# Side-chain swaps in a minibinder against a tick secreted protein

The starting design was a 91-residue minibinder that lay along the edge of a putative 8.9 kDa secreted protein from Ixodes. All structures and binding effects here came from computation, not measurement.

Target: MPSPVGVLYAAAVVVAFCHISDGSISRVAVPVKNGKCAYDGHLLSHNYALDRQSPCEKVICDTKQRVVYIGLCSPVANPENCEIRTREERYPYCCPQPYCGKP

Starting design: GKLIAYAREEGDYTIIDLRYDDDDEEDEDNFTRIIAKEESDTIKFIVKKGDTTTVKTFTFNEPDITANDLVNIFYLNQGDNLPDYELKEEQ

In silico complex, binder last:
């Protein structure tokens, strides 16, 4: 059986993270030109997932609905309060990551 | 085969089963089930495939969330391209 401390920790974690999100997702109406989503200077084929650097996001085109779905980086766990760094790369490598350069 | 998203409502949840139309009927547990509930400004996703269950919660502030939205969000989170699919809603 889990200890009373273990049970309280699990309950506290659930309560403390009642607004936990795995990321933000948006649906944006876009023009469709020659069978492609026109989004922020890109022409995306249906079903194509675009990984961007600036902004750091993933974009999926749905030409049937004339929308794109945009996913942002997931929240990063940083329990040791390390420095958060990003890379000049495409999603997901541009997402913030903790840098814990400890001995 | 052709991917079909079978959507239905059960209480506050939308259930979507992702199946190929050429699957033999003996594979009752060989499909992906998305169980989604819209709350205030979030969507809770419970995804089941075989013995695996995952739970994710996303911020999604758009009104009138559709079954198509749920399928697209699922594939966006998987990091996969969106496969071509047909939506079928049960009454």
């Amino acid at each position: 059986m889990p200890s009373p401390v273990g049970v309280l920790y699990a309950a506290a974690v659930v309560v403390a993270f009642c607004h936990i999100s795995d990321g933000s997702i948006s649906r944006v109406a876009v023009p469709v030109k020659n069978g492609k989503c026109a989004y922020d200077g890109h022409l995306l084929s249906h079903n194509y997932a675009l990984d961007r650097q600036s902004p750091c996001e993933k974009v999926i085109c749905d030409t049937k609905q004339r929308v794109v779905y945009i996913g942002l980086c997931s929240p990063v766990a940083n329990p040791e309060n390390c420095e958060i760094r990003t890379r000049e790369e495409r999603y997901p490598y541009c997402c913030p990551q903790p840098y814990c350069g400890k001995p | 085969g052709k991917l079909i998203a079978y959507a239905r409502e059960e209480g506050d949840y939308t259930i979507i089963d992702l199946r190929y139309d050429d699957d033999d009927e003996e594979d009752e547990d060989n499909f992906t089930r998305i169980i989604a509930k819209e709350e205030s400004d979030t969507i809770k996703f419970i995804v089941k495939k075989g013995d695996t269950t995952t739970v994710k919660t996303f911020t999604f502030n758009e009104p009138d969330i559709t079954a198509n939205d749920l399928v697209n969000i699922f594939y966006l989170n998987q990091g996969d391209n969106l496969p071509d699919y047909e939506l079928k809603e049960e009454q």

The binder's fifth strand paired through Thr57 and Thr59 with the target's backbone from Asp22 to Ile25. Binder residues Phe58, Phe60, Ile73 and Leu76 gathered around the target's Ile25. The binder's helix faced the target's Arg27, Ile60 and Tyr69, and the following loop reached its Asn47 and Ala49.

Each variant was built on, and compared with, the best design so far, called the template. Swapped residues always belong to the binder.

## Arginine in place of Lys56, tryptophan in place of Phe60, valine in place of Leu82

Lys56 lay against the target's Asp22, Phe60 against its Ile25, Ser26 and Arg27, and Leu82 against its Asn47, Ile60 and Asp62. The binder with these swaps was predicted to bind more avidly than the starting design, and it became the template.

Arg56 formed a salt bridge with the target's Asp22, Trp60 reached its Tyr69, and Val82 paired backbones with its Asn47. The binder's Asn61 also gained hydrogen bonds to the target's edge strand. Any of these could have helped.

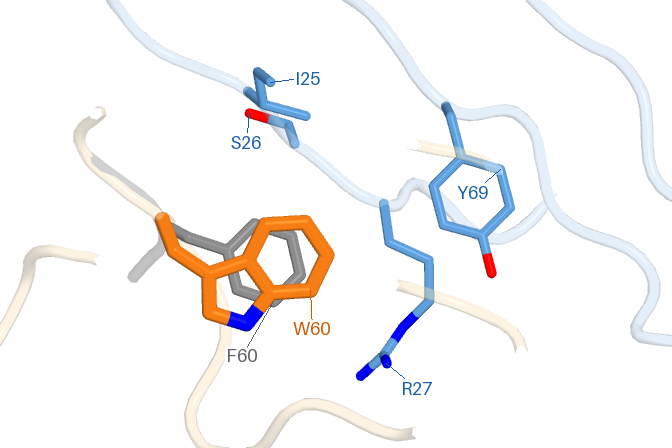
Tryptophan (orange) in place of Phe60 (gray), with the target's Ile25, Ser26, Arg27 and Tyr69 (blue). Only one of the repeated predictions is pictured each time, with dashes for its possible hydrogen bonds; the description keeps to bonds found in a majority of the models.

## Aspartate in place of Tyr75

Tyr75, in the helix, only grazed the target's Lys58 and Ile60. With this swap, predicted binding was greatly reduced, and no reliable pose emerged. The ring may have supported the binder's own packing in a way that a small charged group could not.

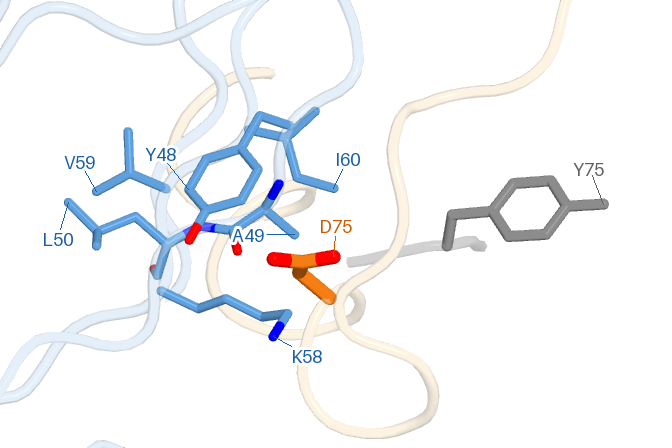
Aspartate in place of Tyr75, overlaid on the template's pose near the target's Lys58 and Ile60.

## Histidine in place of Asn81

Asn81 rested on the target's Tyr48 and hydrogen-bonded to the backbone of its Ala49. Once swapped, the binder was expected to bind worse. His81 made neither contact and merely brushed the target's Asn47, suggesting that the compact amide fitted better than a ring.

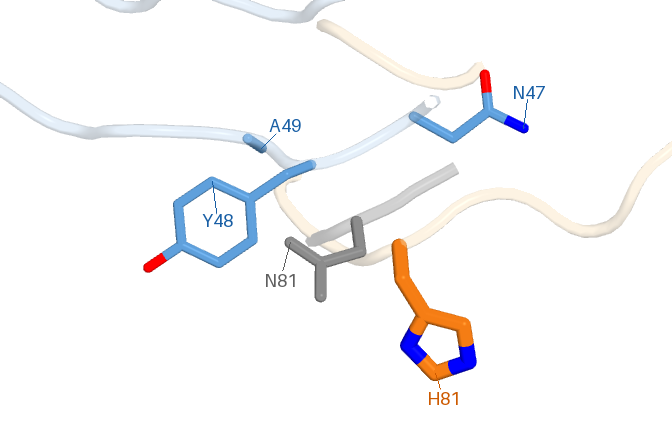
Histidine in place of Asn81, with the target's Asn47, Tyr48 and Ala49.

## Valine in place of Asp69

Asp69 formed a salt bridge with the target's Arg27 and a hydrogen bond with its Tyr69. The valine variant was predicted to bind far less avidly than the template and could not be placed with confidence. Valine can make neither bond, which probably left both polar groups without their partner.

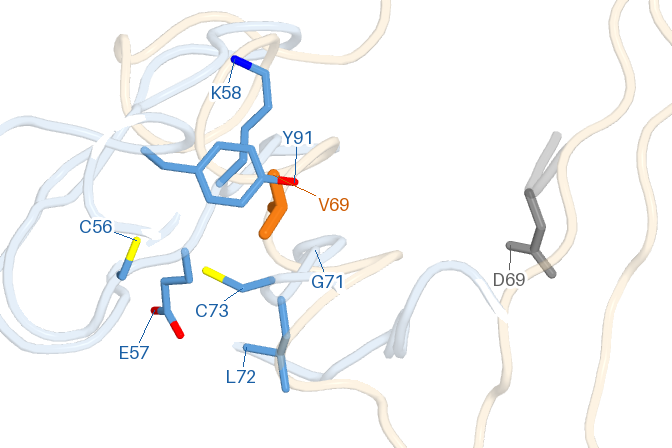
Valine in place of Asp69, overlaid on the template's pose, with target residues including Glu57, Lys58 and Tyr91.

## Leucine in place of Phe58, glutamine in place of Asp80, isoleucine in place of Asp84

Phe58 leaned on the target's Ile25, Asp80 skimmed its Ala49, and Asp84 hydrogen-bonded to its Asn47. With these swaps, computed binding fell sharply and the pose was uncertain. Losing an aromatic ring or either carboxylate could have been responsible.

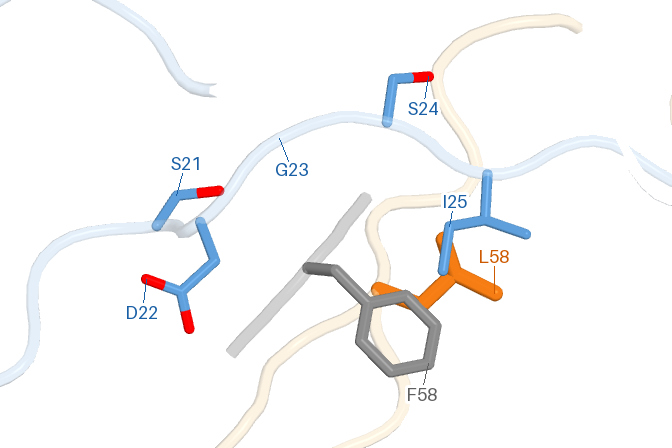
Leucine in place of Phe58, overlaid on the template's pose beside target residues Ser21 to Ile25.

## Serine in place of Phe58, aspartate in place of Glu62, tyrosine in place of Leu76

Phe58 touched the target's Ile25 and Glu62 its Arg27, while Leu76 nestled among its Ile25, Lys58, Ile60 and Gly71. This variant was expected to bind much worse, and it had no dependable pose. Serine may have left a gap or tyrosine may have crowded the patch, but no swap was tested alone.

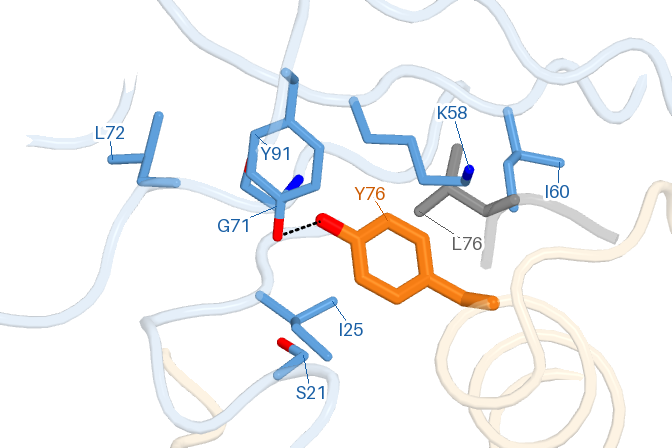
Tyrosine in place of Leu76, with target residues including Ile25, Lys58, Ile60 and Gly71.

## Arginine in place of Asn72

Asn72 sat against the target's Tyr69. The arginine variant was predicted to bind about as avidly as the template, which was retained. Arg72 added a salt bridge to the target's Asp62 and a hydrogen bond to its Asn47. However, the binder's Asn61 lost its hydrogen bonds, and the changes may have offset each other.

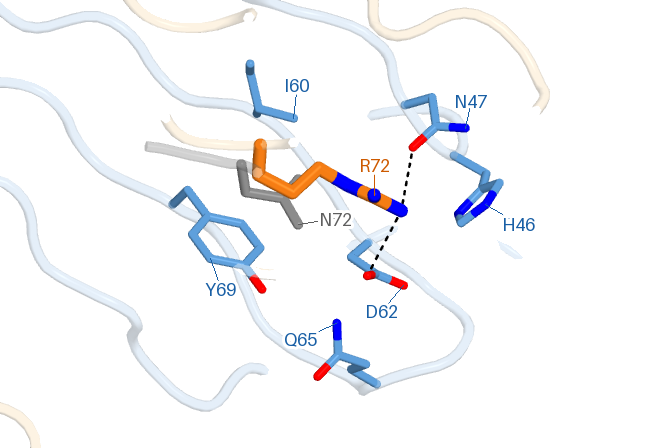
Arginine in place of Asn72, with target residues including Asn47, Asp62 and Tyr69.

## Isoleucine in place of Val55, leucine in place of Arg56, serine in place of Asn72

Val55 had no lasting target contact, Arg56 paired with the target's Asp22, and Asn72 met its Tyr69. With these swaps, modelled binding was much reduced. Leu56 and Ser72 kept the same neighbours, but the salt bridge vanished, as did the bond from the binder's Asp84 to the target's Asn47. The lost charge pair was one plausible cause.

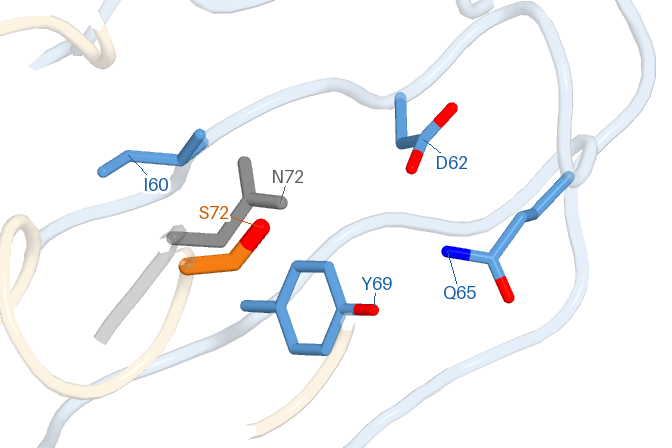
Serine in place of Asn72, with the target's Ile60, Asp62, Gln65 and Tyr69.

## Isoleucine in place of Pro83

Pro83 made only glancing contact with the target's Asn47. After the swap, the binder was expected to bind about equally well, so the template stayed. Ile83 was just as peripheral. The binder's Asn81 and Val82 lost hydrogen bonds while its Asp84 gained a salt bridge to the target's Lys64, apparently an even trade.

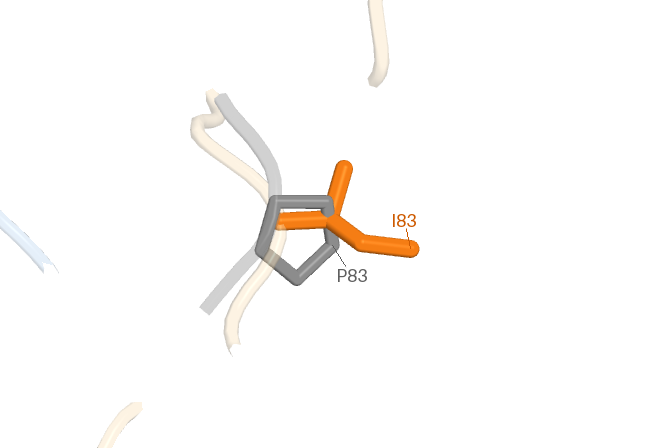
Isoleucine in place of Pro83, with no target residue near enough to draw.

## Threonine in place of Asn61, glutamine in place of Tyr75, leucine in place of Val82

Asn61 hydrogen-bonded to the target's Ser24, Ile25 and Ser26. Tyr75 grazed its Lys58 and Ile60, and Val82 met its Asn47 and Ile60. This variant was predicted to bind far less avidly than the template.

The binder shifted, Thr61 held only the backbone of the target's Ile25, and Leu82 lost steady contact. Removing Tyr75 may again have mattered, although the effects could not be separated.

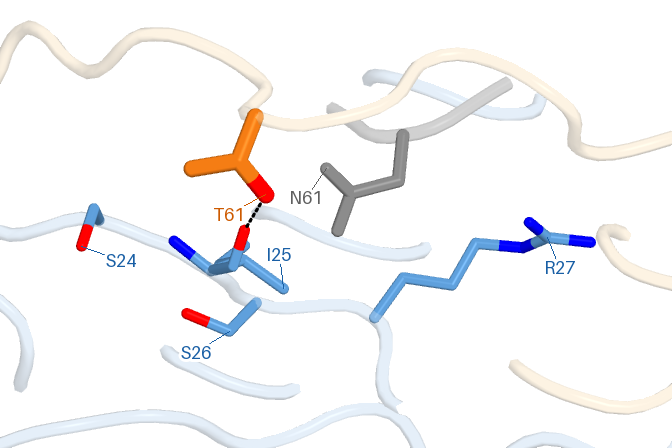
Threonine in place of Asn61 beside target residues Ser24 to Arg27, with the template overlaid on the new pose.

## Leucine in place of Asp84

Asp84 hydrogen-bonded to the target's Asn47. With leucine there, predicted binding dropped steeply and no convincing pose was found. Like the earlier isoleucine, leucine offered no polar side-chain group, so this loop position probably favored one.

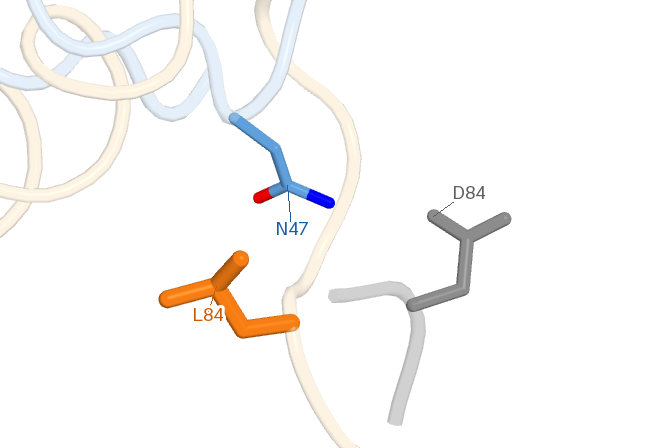
Leucine in place of Asp84, overlaid on the template's pose near the target's Asn47.

## Glutamate in place of Asn68

Asn68, in the helix, lightly touched the target's Gln65 and Tyr69. With the swap made, the binder was expected to bind better, and it became the template, keeping Arg56, Trp60 and Val82.

Glu68 touched the same residues just as lightly, and the binder's Asn61 lost its hydrogen bonds, so the contacts did not explain the gain. Glutamate generally suits helices better than asparagine and may have steadied this one.

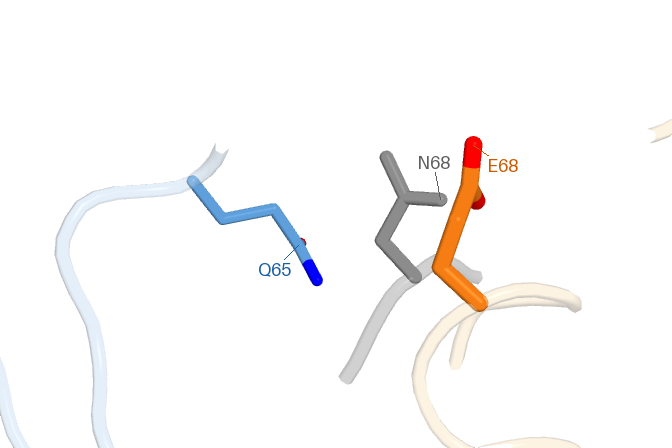
Glutamate in place of Asn68, near the target's Gln65.

## Valine in place of Asp80

Asp80 skimmed the target's Ala49 and Ile60. The valine variant was predicted to bind less avidly than the template. Val80 kept those faint contacts, while small gains and losses appeared elsewhere. A branched nonpolar residue may have suited the loop less well.

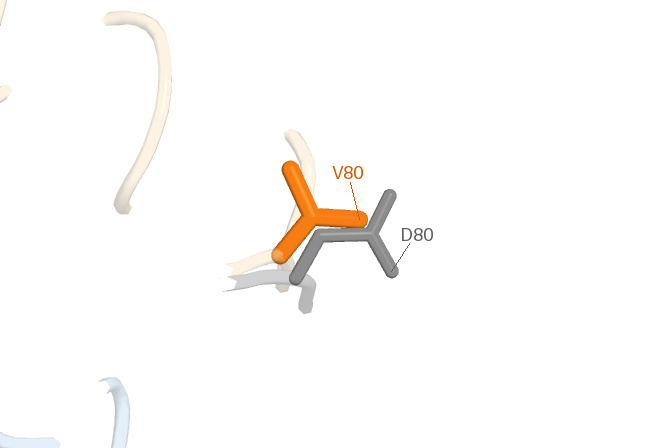
Valine in place of Asp80, with no target residue within drawing range.

## Glutamate in place of Asp21

The binder's Asp21 sat in a loop without steady target contact. With the swap applied, computed binding was reduced. Glu21 also stayed clear, although the binder's Leu76 slipped off the target's Tyr69. Any effect was presumably indirect.

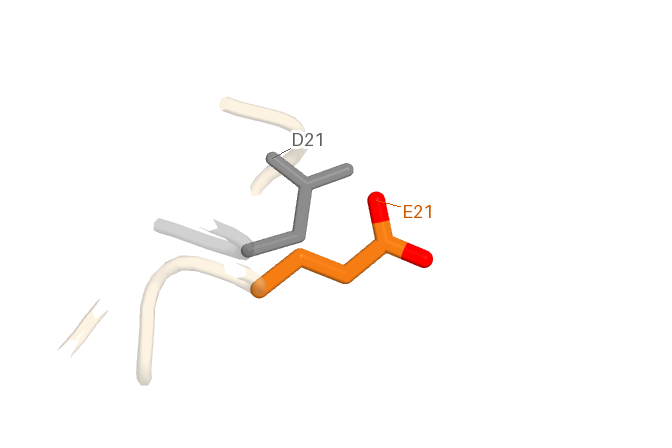
Glutamate in place of Asp21, with no target residue close by.

## Glutamine in place of Glu62, asparagine in place of Asp64, aspartate in place of Asn77

In this template, Glu62 and Asp64 formed salt bridges with the target's Arg27, and Asn77 brushed its Ile25. The variant was expected to bind about equally well and was not adopted.

Gln62 still lay against that arginine, but both bridges were gone, and Asn64 and Asp77 had no steady contact. The binder's Arg56 regained a bridge to the target's Asp22. Either this compensated or the lost bridges contributed little.

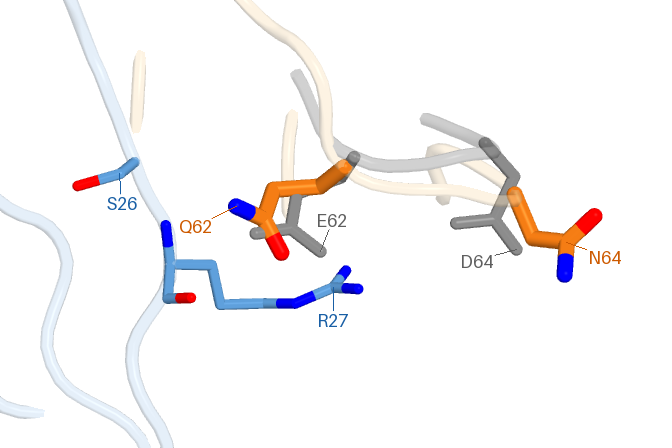
Glutamine in place of Glu62 and asparagine in place of Asp64, with the target's Ser26 and Arg27.

## Glutamine in place of Glu38

Glu38, on the binder's third strand, had no stable contact with the target. The glutamine variant was predicted to bind far less avidly than the template. Gln38 made no steady contact either, yet the pose moved and the binder's Asp64 lost its bridge to the target's Arg27. The contacts did not reveal why.

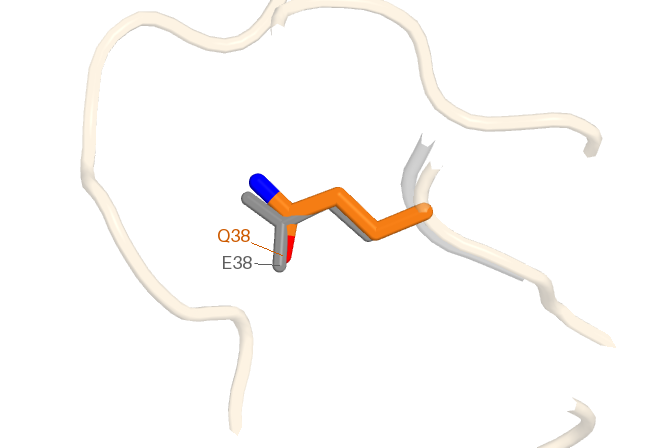
Glutamine in place of Glu38, with the template overlaid on the new pose and no target residue nearby.

## Tyrosine in place of Glu26

The binder's Glu26 lay in an acidic loop, without lasting target contact. With this swap, modelled binding was reduced. Tyr26 stayed off the target, while the binder's Phe58 left the target's Asp22 and its own Asp64 lost the bridge to the target's Arg27. The link to the swap was unclear.

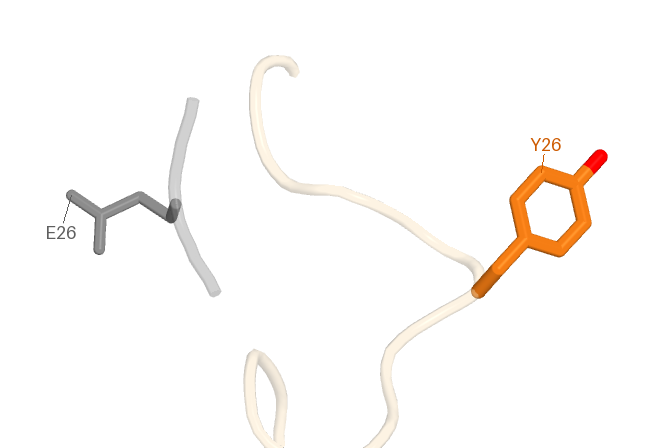
Tyrosine in place of Glu26, with the template overlaid on the new pose and no target residue in range.

## Serine in place of Arg56, methionine in place of Glu68, histidine in place of Tyr75

Arg56 lay on the target's Asp22, Glu68 grazed its Gln65 and Tyr69, and Tyr75 grazed its Lys58 and Ile60. After these swaps, the binder was expected to bind much worse, with no trustworthy pose. This echoed earlier losses when Arg56 or Tyr75 was replaced, without singling out either.

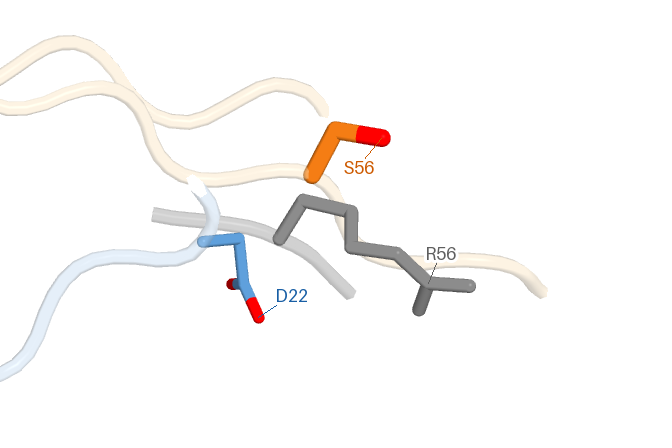
Serine in place of Arg56, overlaid on the template's pose near the target's Asp22.

## Glutamate in place of Ile35

Ile35, on the binder's third strand, did not steadily touch the target. The glutamate variant was predicted to bind less avidly than the template. Glu35 stayed apart too, but the binder's Phe58 and Leu76 lost contact with the target's Asp22 and Tyr69, respectively. A charge replacing a strand-favoring nonpolar residue may have disturbed the fold.

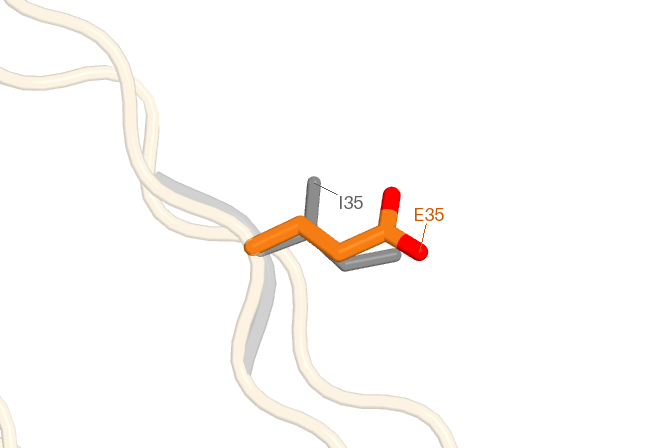
Glutamate in place of Ile35, with no target residue near enough to show.

## The final design and what the target favors

The best design carried Arg56, Trp60, Glu68 and Val82. It was predicted to bind far better than the starting design, with a confidently modelled interface.

Final design: GKLIAYAREEGDYTIIDLRYDDDDEEDEDNFTRIIAKEESDTIKFIVKKGDTTTVRTFTWNEPDITAEDLVNIFYLNQGDNVPDYELKEEQ

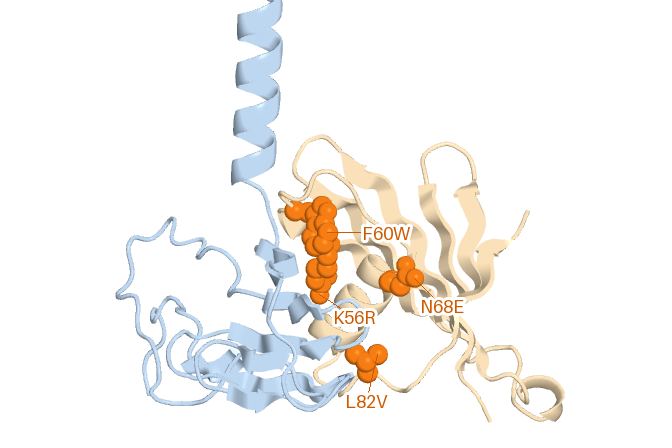
The final complex, with the target pale blue, the binder pale orange and the changed side chains as orange spheres.

The predictions favored a binder that paired its Thr57 and Thr59 with the target's edge strand and covered the target's Ile25 with nonpolar side chains: Phe58, Trp60, Ile73 and Leu76. They favored a carboxylate at binder position 69 for the target's Arg27 and Tyr69, whereas the charges at binder positions 62 and 64 seemed more dispensable.

In the binder's loop, Asn81 suited the backbone of the target's Ala49, and aspartate fared better than nonpolar residues at positions 80 and 84. Glutamate was preferred to asparagine at position 68. Arg56, Trp60 and Val82 were supported only as a set.

The predictions argued against replacing the binder's Tyr75, and against assuming that residues off the interface, such as its Ile35 and Glu38, were free to change. An added salt bridge, as with Arg72, did not by itself ensure stronger predicted binding.